The target was a Fur family transcriptional regulator from Galactobacillus timonensis, possibly a single domain of it.

Target sequence: RTMKSSKYKQQILHYFEEAKDQRFSASRIYQQMQNDQININLVTVYRNLEKLCEENALIKTMDITGEEALYQYARKDHACMNHIHLYCRRCGRIIHLSDSEMQDLSSFLIKTHGFHLECAHSMLVGLCETCAKEEGEIK

Starting antibody, VH then VL, each chain numbered sequentially from its first residue: VH: DVQLQESGPGLVKPSQSLSLTCTVTGYPISDEDNENWIRQFPGNKLEWMGYIGYDGKTYYNPSLKSRISITRDTSKNQFFLQLNSVTTEDTATYYCAIEIRTDDYWGQGTLVTVSA VL: DIVLTQSPTIMSVSPGEKVTLTCSASSSDDFAEMYWYQQKPGSSPKVWIYSDSNLASGVPARFSGSGSGTSYSLTISSMEAEDAASYFCLQELNNIRTFGGGTKLELK

Predicted structure:
């Protein structure tokens, strides 16, 4: 069976393809679909998001409070599945570490603290360079 | 945990209105959910009668046309079914159900008999 | 109006056998989504498969859903006693939901 069985699923995936670096809640996707005059109910949005995660087209994470599920595009040409993500708390940008950066970070933590990162359960929260300049944290 | 209970009269006369209440515990209704009424006829056929979404929009089975109304009262954590101009063909077990994200929760069902 | 046809009305299957339940819709639409509900005697229905092929929470991995257009199926790779139940397909289109007539799956 092709991945094109439902136009809802295809349209939802399209929103993520256009914003691969961002995370969206189900309610944000619902709002976008209403703005595009696609009359879908929120439960159906949730069900389609979960289907896209099952198909490995999206990745599901939790917000920093652990209270809300957030979804983002699963980038196939980046090794993000076993990589920690950097999340900007101000603009919502997700920054992906390269393989070498991730290896260096993991090795440092193992060497200095004996600590084994579990990337699928980990995210670092901070400010991207642009947002840090805007808040006066750096020049 | 989420629990639903149907209540209302079990016997209704033809041409009158059927009114049912669903009382929900363990989840605040209209918080990212759909509140539904479903009935099951003798012979086990199911009919999805309609639902009200968290945004307040209602959607009804066309076979019920303008006979059906679904409403809610979030302060009591209840939602309601009204079916007007009933006939003996409306005799069924009526279920309320709530859909939360990808899960569903159903009441036990209440038999409503339409008989003179 | 959409009609969903499930045949046969009753199907008897031996333990360990593969089961395929079918559902045929009278028309198709790119926005239509198919669901399956399981109902055991004396209990209310419960969503079993949503969005054509996704298993609901707690549904065993031996279940799968497939299909497109007007032809859909629910498959059990190896029948178990606990799978004996009535199964209903449902189509959601433009927020309107229509049930099929159901198939009662019995253990032989």
């Amino acid at each position: 069976r092709t991945m094109k069985s439902s136009k809802y699923k295809q349209q939802i995936l399209h929103y993520f393809e256009e914003a691969k670096d961002q995370r969206f809640s189900a309610s944000r996707i619902y709002q976008q679909m209403q703005n595009d005059q696609i009359n879908i109910n929120l439960v159906t949005v949730y069900r389609n998001l979960e289907k896209l995660c099952e198909e490995n087209a999206l990745i599901k994470t939790m917000d920093i409070t652990g209270e809300e599920a957030l979804y983002q595009y699963a980038r196939k040409d980046h090794a993000c599945m076993n990589h920690i993500h950097l999340y900007c708390r101000r603009c919502g940008r997700i920054i992906h570490l390269s393989d070498s950066e991730m290896q260096d970070l993991s090795s440092f933590l193992i060497k200095t603290h004996g600590f084994h990162l579990e990337c699928a359960h980990s995210m670092l929260v901070g400010l991207c360079e642009t947002c840090a300049k805007e808040e006066g944290e750096i020049k | 945990d989420v629990q639903l209970q149907e209540s209302g009269p079990g016997l209704v006369k033809p041409s009158q209105s059927l009114s049912l209440t669903c009382t929900v515990t363990g989840y605040p209704i209209s918080d990212e959910d759909n509140e539904n009424w479903i009935r099951q006829f003798p012979g086990n056929k199911l009919e999805w009668m309609g639902y009200i979404g968290y945004d307040g929009k209602t959607y009804y089975n066309p076979s019920l046309k303008s006979r059906i109304s679904i409403t809610r009262d979030t302060s009591k954590n209840q939602f309601f079914l009204q079916l007007n101009s009933v006939t003996t063909e409306d005799t069924a077990t009526y279920y309320c159900a709530i859909e939360i994200r990808t899960d569903d929760y159903w009441g036990q069902g209440t038999l409503v008999t339409v008989s003179a | 109006d959409i009609v969903l046809t499930q045949s046969p009305t009753i199907m008897s299957v031996s333990p360990g056998e593969k089961v395929t339940l079918t559902c045929s819709a009278s028309s198709s639409d790119d926005f239509a989504e198919m669901y399956w509900y399981q109902q055991k005697p004396g209990s209310s229905p419960k969503v079993w498969i949503y969005s054509d092929s996704n298993l609901a929470s707690g549904v065993p991995a031996r279940f799968s859903g497939s299909g497109s257009g007007t032809s859909y199926s629910l498959t059990i790779s190896s029948m178990e006693a606990e799978d004996a139940a009535s199964y209903f397909c449902l189509q959601e289109l433009n927020n309107i939901r229509t049930f099929g007539g159901g198939t009662k799956l019995e253990l032989k």

Every structure and every change in binding described here is what a computational model predicted; none was measured.

## VH D33S with VH Y51R

This variant made two changes to the starting design, the first parent: D33S in CDR-H1 and Y51R in CDR-H2. Given D33S and Y51R, the model expected binding to be diminished, and the parent was kept. In the parent, VH Y51 hydrogen-bonded to target N41 and packed against it, while VH D33 made only slight contact with target V43. Neither new side chain could be placed with confidence. Arginine replaced a neutral aromatic ring with a long, charged chain, which may have suited N41 poorly, but the pair was tested together and the blame cannot be divided.

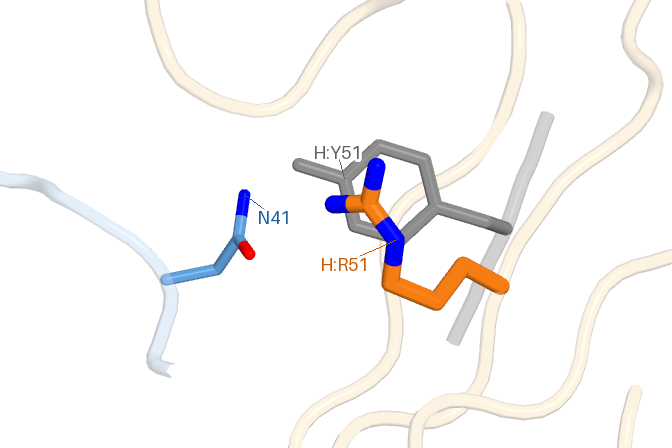
VH Y51R beside target N41, with the old side chain in gray, the new one in orange and the target in blue. Here and below, any dashes link polar atoms that lie close in one sampled model; some don't hold up in repeat predictions, and the text doesn't count them.

## VH E99T with VL N54D

The changes were E99T in CDR-H3 and N54D in CDR-L2. Swapping in E99T and N54D was predicted to leave the antibody an equally good binder of the target, so neither was carried forward. VH E99 had packed on target V43 and formed a salt bridge with target R47; T99 kept only the packing. VL N54 had packed on target K51, and D54 added a salt bridge to that lysine. One ion pair was lost and another gained, which may be why the prediction hardly moved.

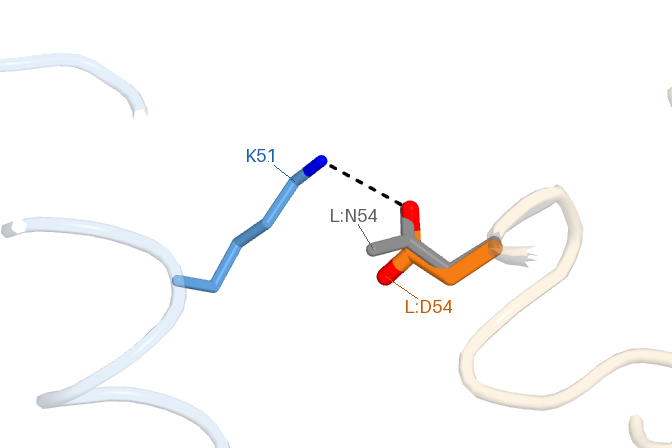
VL N54D beside target K51, with the old antibody laid onto the new pose.

## VH E32I with VH D55W

Here E32I in CDR-H1 was combined with D55W in CDR-H2. With E32I and D55W, the overall complex seemed, by prediction, far more loosely bound, and the parent stood. VH E32 had hydrogen-bonded to target Y46 and packed on target L42 and Y46, and VH D55 had hydrogen-bonded to target Y30. Both replacements lacked a reliable placement. Isoleucine cannot hydrogen-bond through its side chain, and tryptophan is far bulkier than aspartate, so lost polar contacts and crowding are both plausible causes. The test did not separate them.

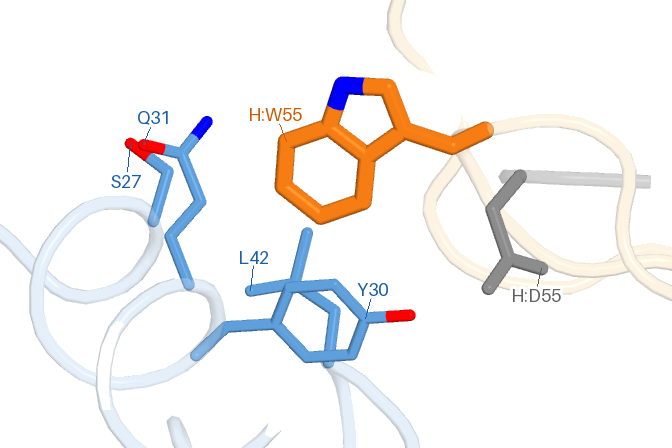
VH D55W near target S27, Y30, Q31 and L42.

## VH R101S with VL Y35S

R101S in CDR-H3 and Y35S in CDR-L1 each put a small serine in place of a large side chain. As for R101S and Y35S, the antibody ended up, in the model's estimate, binding far worse, and neither change was kept. VH R101 had packed on target Y46, and VL Y35 on target R47. Neither serine had a dependable position in the new model. Serine is probably too short to replace the contact surface of either residue, though which loss mattered more stayed unknown.

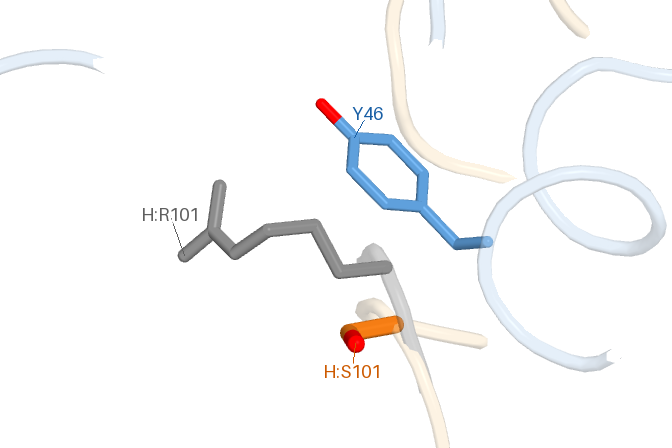
VH R101S beside target Y46.

## VL F31N with VL N54T

Both changes were in VL: F31N in CDR-L1 and N54T in CDR-L2. The predicted interaction between the target and the F31N and N54T variant was essentially unaffected, and the parent was retained. F31 had packed on target K7 and Y8. N31 still packed on K7 and hydrogen-bonded to its backbone, but no longer touched Y8. T54 left target K51 and instead packed on and hydrogen-bonded to target E54. New contacts to target K4 came from VL A32, D52 and Y72, while VL D30, E33 and S51 each lost a hydrogen bond. The new polar contacts may have made up for the lost aromatic surface.

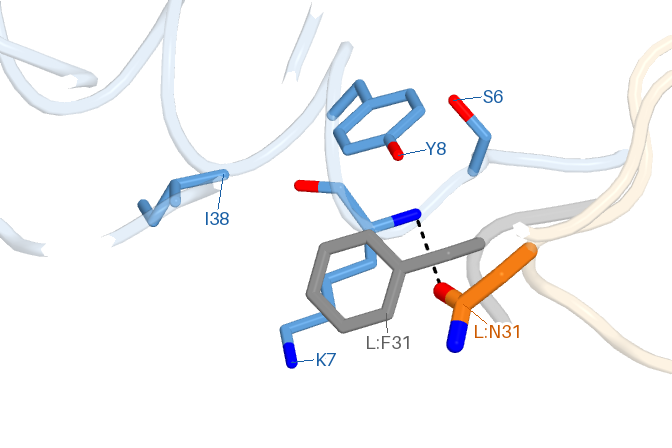
VL F31N near target S6, K7, Y8 and I38.

## VH E99D with VL S51L

E99D in CDR-H3 came with S51L in CDR-L2. Given E99D and S51L, the model expected binding to be unaltered, so the parent did not change. VH D99 still packed on target V43 but lost the salt bridge with target R47, perhaps because aspartate is shorter than glutamate. VL S51 had offered only a backbone hydrogen bond to target K51. L51 kept that bond and added packing on target R47, N48 and K51. Any benefit from the leucine could have been masked by the change at VH 99.

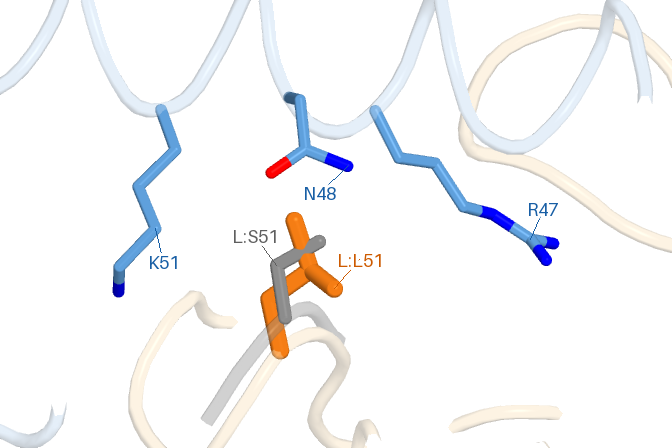
VL S51L near target R47, N48 and K51.

## VL S51V

The same CDR-L2 position received valine, this time alone. Swapping in S51V was predicted to leave the antibody a stronger binder of the target, and V51 was carried forward into a new parent. The valine packed on target R47 and K51, where the serine side chain had made no contact. The backbone hydrogen bond to K51 was absent from this pose, while VL Y72 gained a hydrogen bond to target K4. Since nothing else was changed, the gain belongs to S51V; a likely reason is that its nonpolar side chain covers the carbon-rich stretches of the neighboring arginine and lysine.

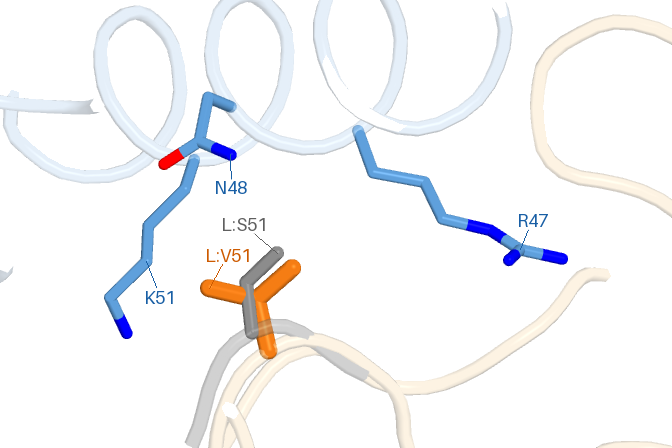
VL S51V near target R47, N48 and K51.

## VH R101K

This variant exchanged one basic residue for another in CDR-H3. With R101K, the overall complex seemed just as tightly bound in the prediction, and R101 was kept. Lysine packed on target Y46 as arginine had, although nearby VH T102 lost its own packing on Y46. Both side chains are long and positively charged, which probably explains why they were interchangeable here.

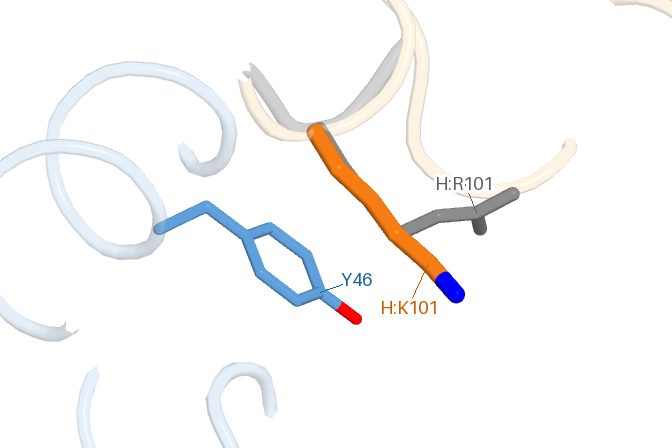
VH R101K beside target Y46.

## VH Y54Q with VL N54T

Y54Q in CDR-H2 was paired with N54T in CDR-L2. As for Y54Q and N54T, the antibody ended up binding better by the model's reckoning, and both joined the parent. VH Q54 packed on target Y30 and L42, just as the tyrosine had. VL T54 gave up packing on target K51 for a hydrogen bond to target E54. Elsewhere, VH T102 gained a backbone hydrogen bond to target R47 and VL E33 packed on target Y8, while VH E32 lost its contacts with target Y46 and VH K57 its hydrogen bond to target N39. The new bond to E54 may have helped, but the contacts do not show how to share the credit.

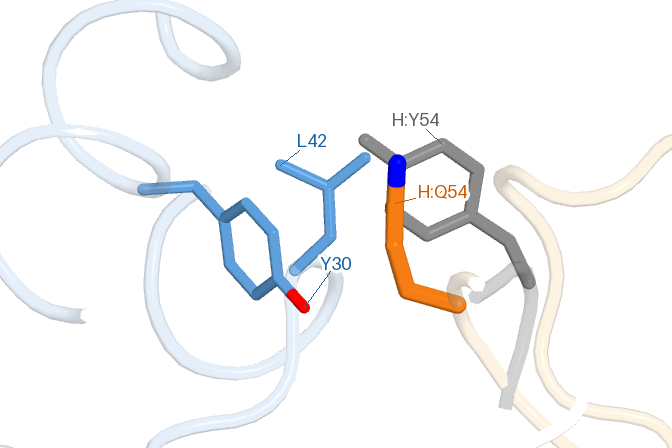
VH Y54Q near target Y30 and L42.

## VL F31W with VL D52E

F31W in CDR-L1 was joined by D52E in CDR-L2. The interaction between the target and the F31W and D52E variant was predicted to benefit, and both changes were carried forward. F31 had packed on target K7 and Y8; W31 held both and reached target I38 as well. VL D52 had made only marginal contact with target K4, whereas E52 packed on it. A larger aromatic surface and a longer acidic side chain near a lysine are both reasonable explanations, and the pair leaves their shares open.

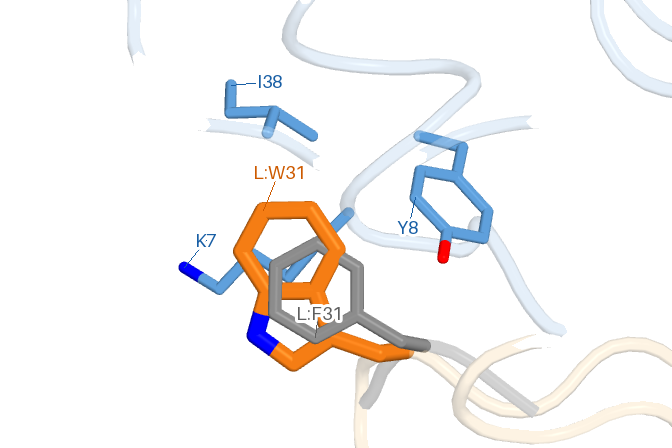
VL F31W near target K7, Y8 and I38.

## VH Q54L with VL R97L

Two leucines were introduced: Q54L in CDR-H2 and R97L in CDR-L3. Given Q54L and R97L, the model expected binding to be greatly diminished, and the parent was unchanged. VH L54 kept its packing on target Y30 but lost target L42. VL R97 had sat close to target R47, a pairing of like charges, yet L97, which removed that repulsion, made no steady contact with the target. These modest contact changes do not fully account for so large a predicted loss.

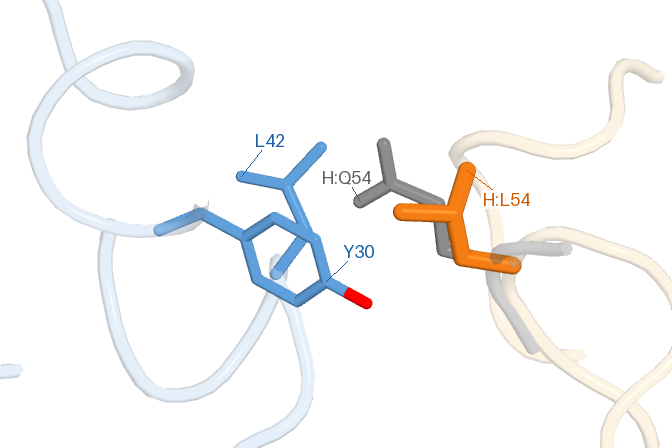
VH Q54L near target Y30 and L42.

## VH Y59W with VL S53T

Y59W in CDR-H2 was tested with S53T in CDR-L2. Swapping in Y59W and S53T was predicted to leave the antibody an equally good binder of the target, and neither was adopted. VH Y59 had hydrogen-bonded to target N39; W59 packed on it instead. VL S53 had hydrogen-bonded to target K51, while T53 packed on target M3. Each site exchanged a polar contact for packing, which may have balanced out.

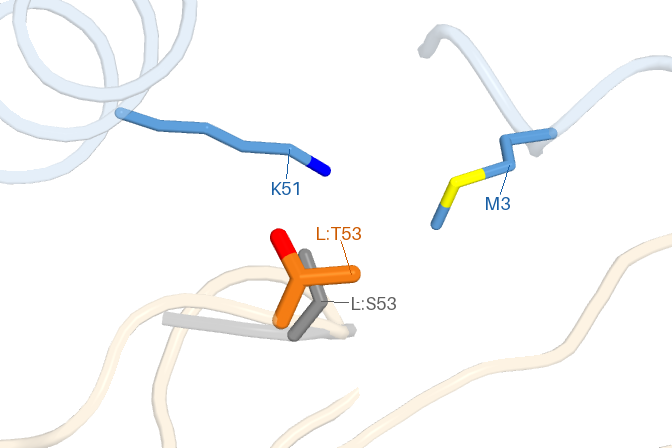
VL S53T near target M3 and K51.

## VH Y59S

Here CDR-H2 position 59 was cut back to serine, with no other change. With Y59S, the overall complex seemed just as tightly bound, according to the model, and Y59 stayed. The serine had no steady contact with the target, so the hydrogen bond to target N39 disappeared. VL N95 rearranged, hydrogen-bonding to the N39 side chain and the backbone of target N41 and packing on target I40. That shift may have compensated.

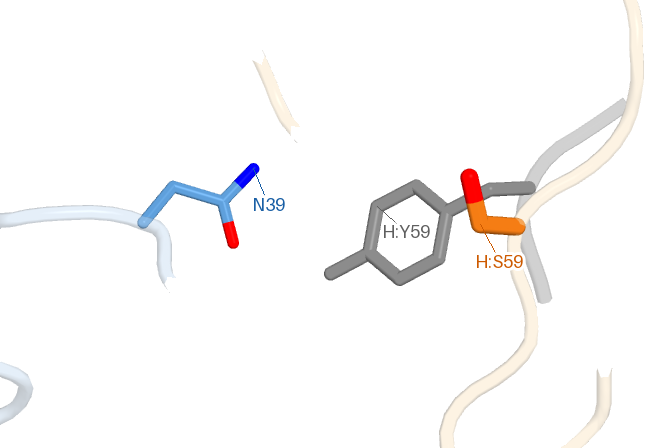
VH Y59S beside target N39.

## VH Q54E with VL W31N

Q54E in CDR-H2 accompanied W31N in CDR-L1. As for Q54E and W31N, the antibody ended up binding worse in the prediction, and the parent was kept. VH E54 still packed on target Y30 but not on target L42. VL N31 packed only on target K7, losing target Y8 and I38. VL E33 also lost its packing on Y8, and VL G67 a backbone hydrogen bond with target K4. The loss of broad aromatic surface is a plausible cause, though the change at VH 54 could have contributed.

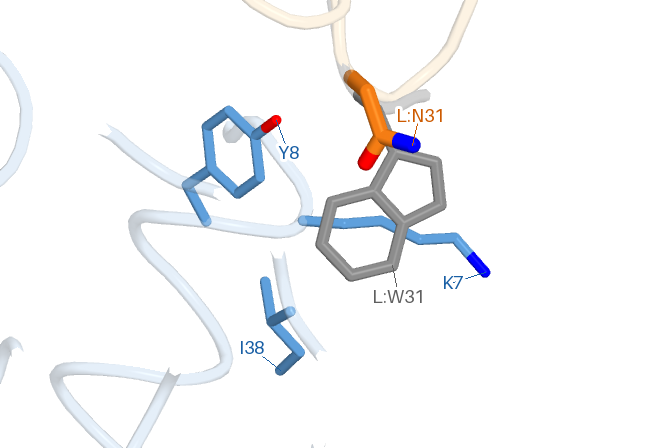
VL W31N near target K7, Y8 and I38.

## The resulting antibody

The best design carried five changes from the start: VH Y54Q and VL F31W, S51V, D52E and N54T. It was predicted to bind far better than the starting antibody.

Final antibody, VH then VL: VH: DVQLQESGPGLVKPSQSLSLTCTVTGYPISDEDNENWIRQFPGNKLEWMGYIGQDGKTYYNPSLKSRISITRDTSKNQFFLQLNSVTTEDTATYYCAIEIRTDDYWGQGTLVTVSA VL: DIVLTQSPTIMSVSPGEKVTLTCSASSSDDWAEMYWYQQKPGSSPKVWIYVESTLASGVPARFSGSGSGTSYSLTISSMEAEDAASYFCLQELNNIRTFGGGTKLELK

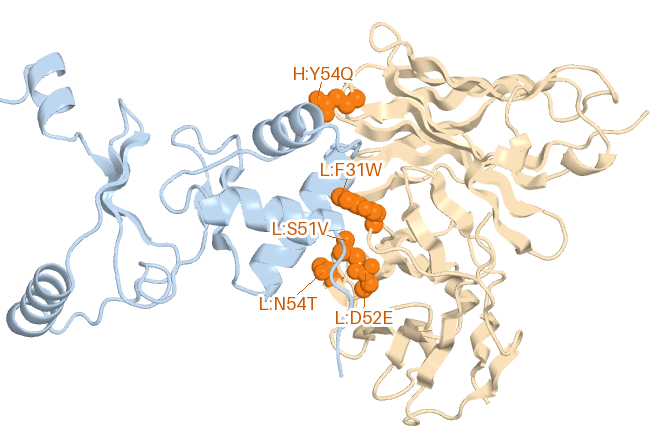
The whole final complex, with the target in pale blue, the antibody in pale orange and the side chains that differ from the start as orange spheres.

## What this target wants from a binder

The clearest lesson is at VL 51, where the predictions favored a compact nonpolar side chain against target R47 and K51. Valine helped on its own; leucine, tested alongside VH E99D, brought no net gain.

VL 31 appears to want a broad aromatic that covers target K7, Y8 and I38. Tryptophan was in a better variant and its replacement by asparagine in a worse one, but both had partners, and asparagine in place of the original phenylalanine was neutral alongside N54T. Nearby, an acidic residue at VL 52 that can reach target K4 looks suitable, and threonine at VL 54 can hydrogen-bond to target E54.

At VH 54, glutamine is the favored choice, touching both target Y30 and L42. Leucine and glutamate each lost L42 in weaker variants, again with partners. VH 101 accepts either long basic residue against target Y46, while serine there is a risk. VH 59 is tolerant: tyrosine, tryptophan and serine were predicted to perform alike. The salt bridge from VH E99 to target R47 also seems dispensable, provided that packing on target V43 remains.

The predictions advise against disturbing VH E32 with D55, VH D33 with Y51, or VL Y35 with VH R101. Each pair was changed together and lost predicted affinity, so which member matters more remains open.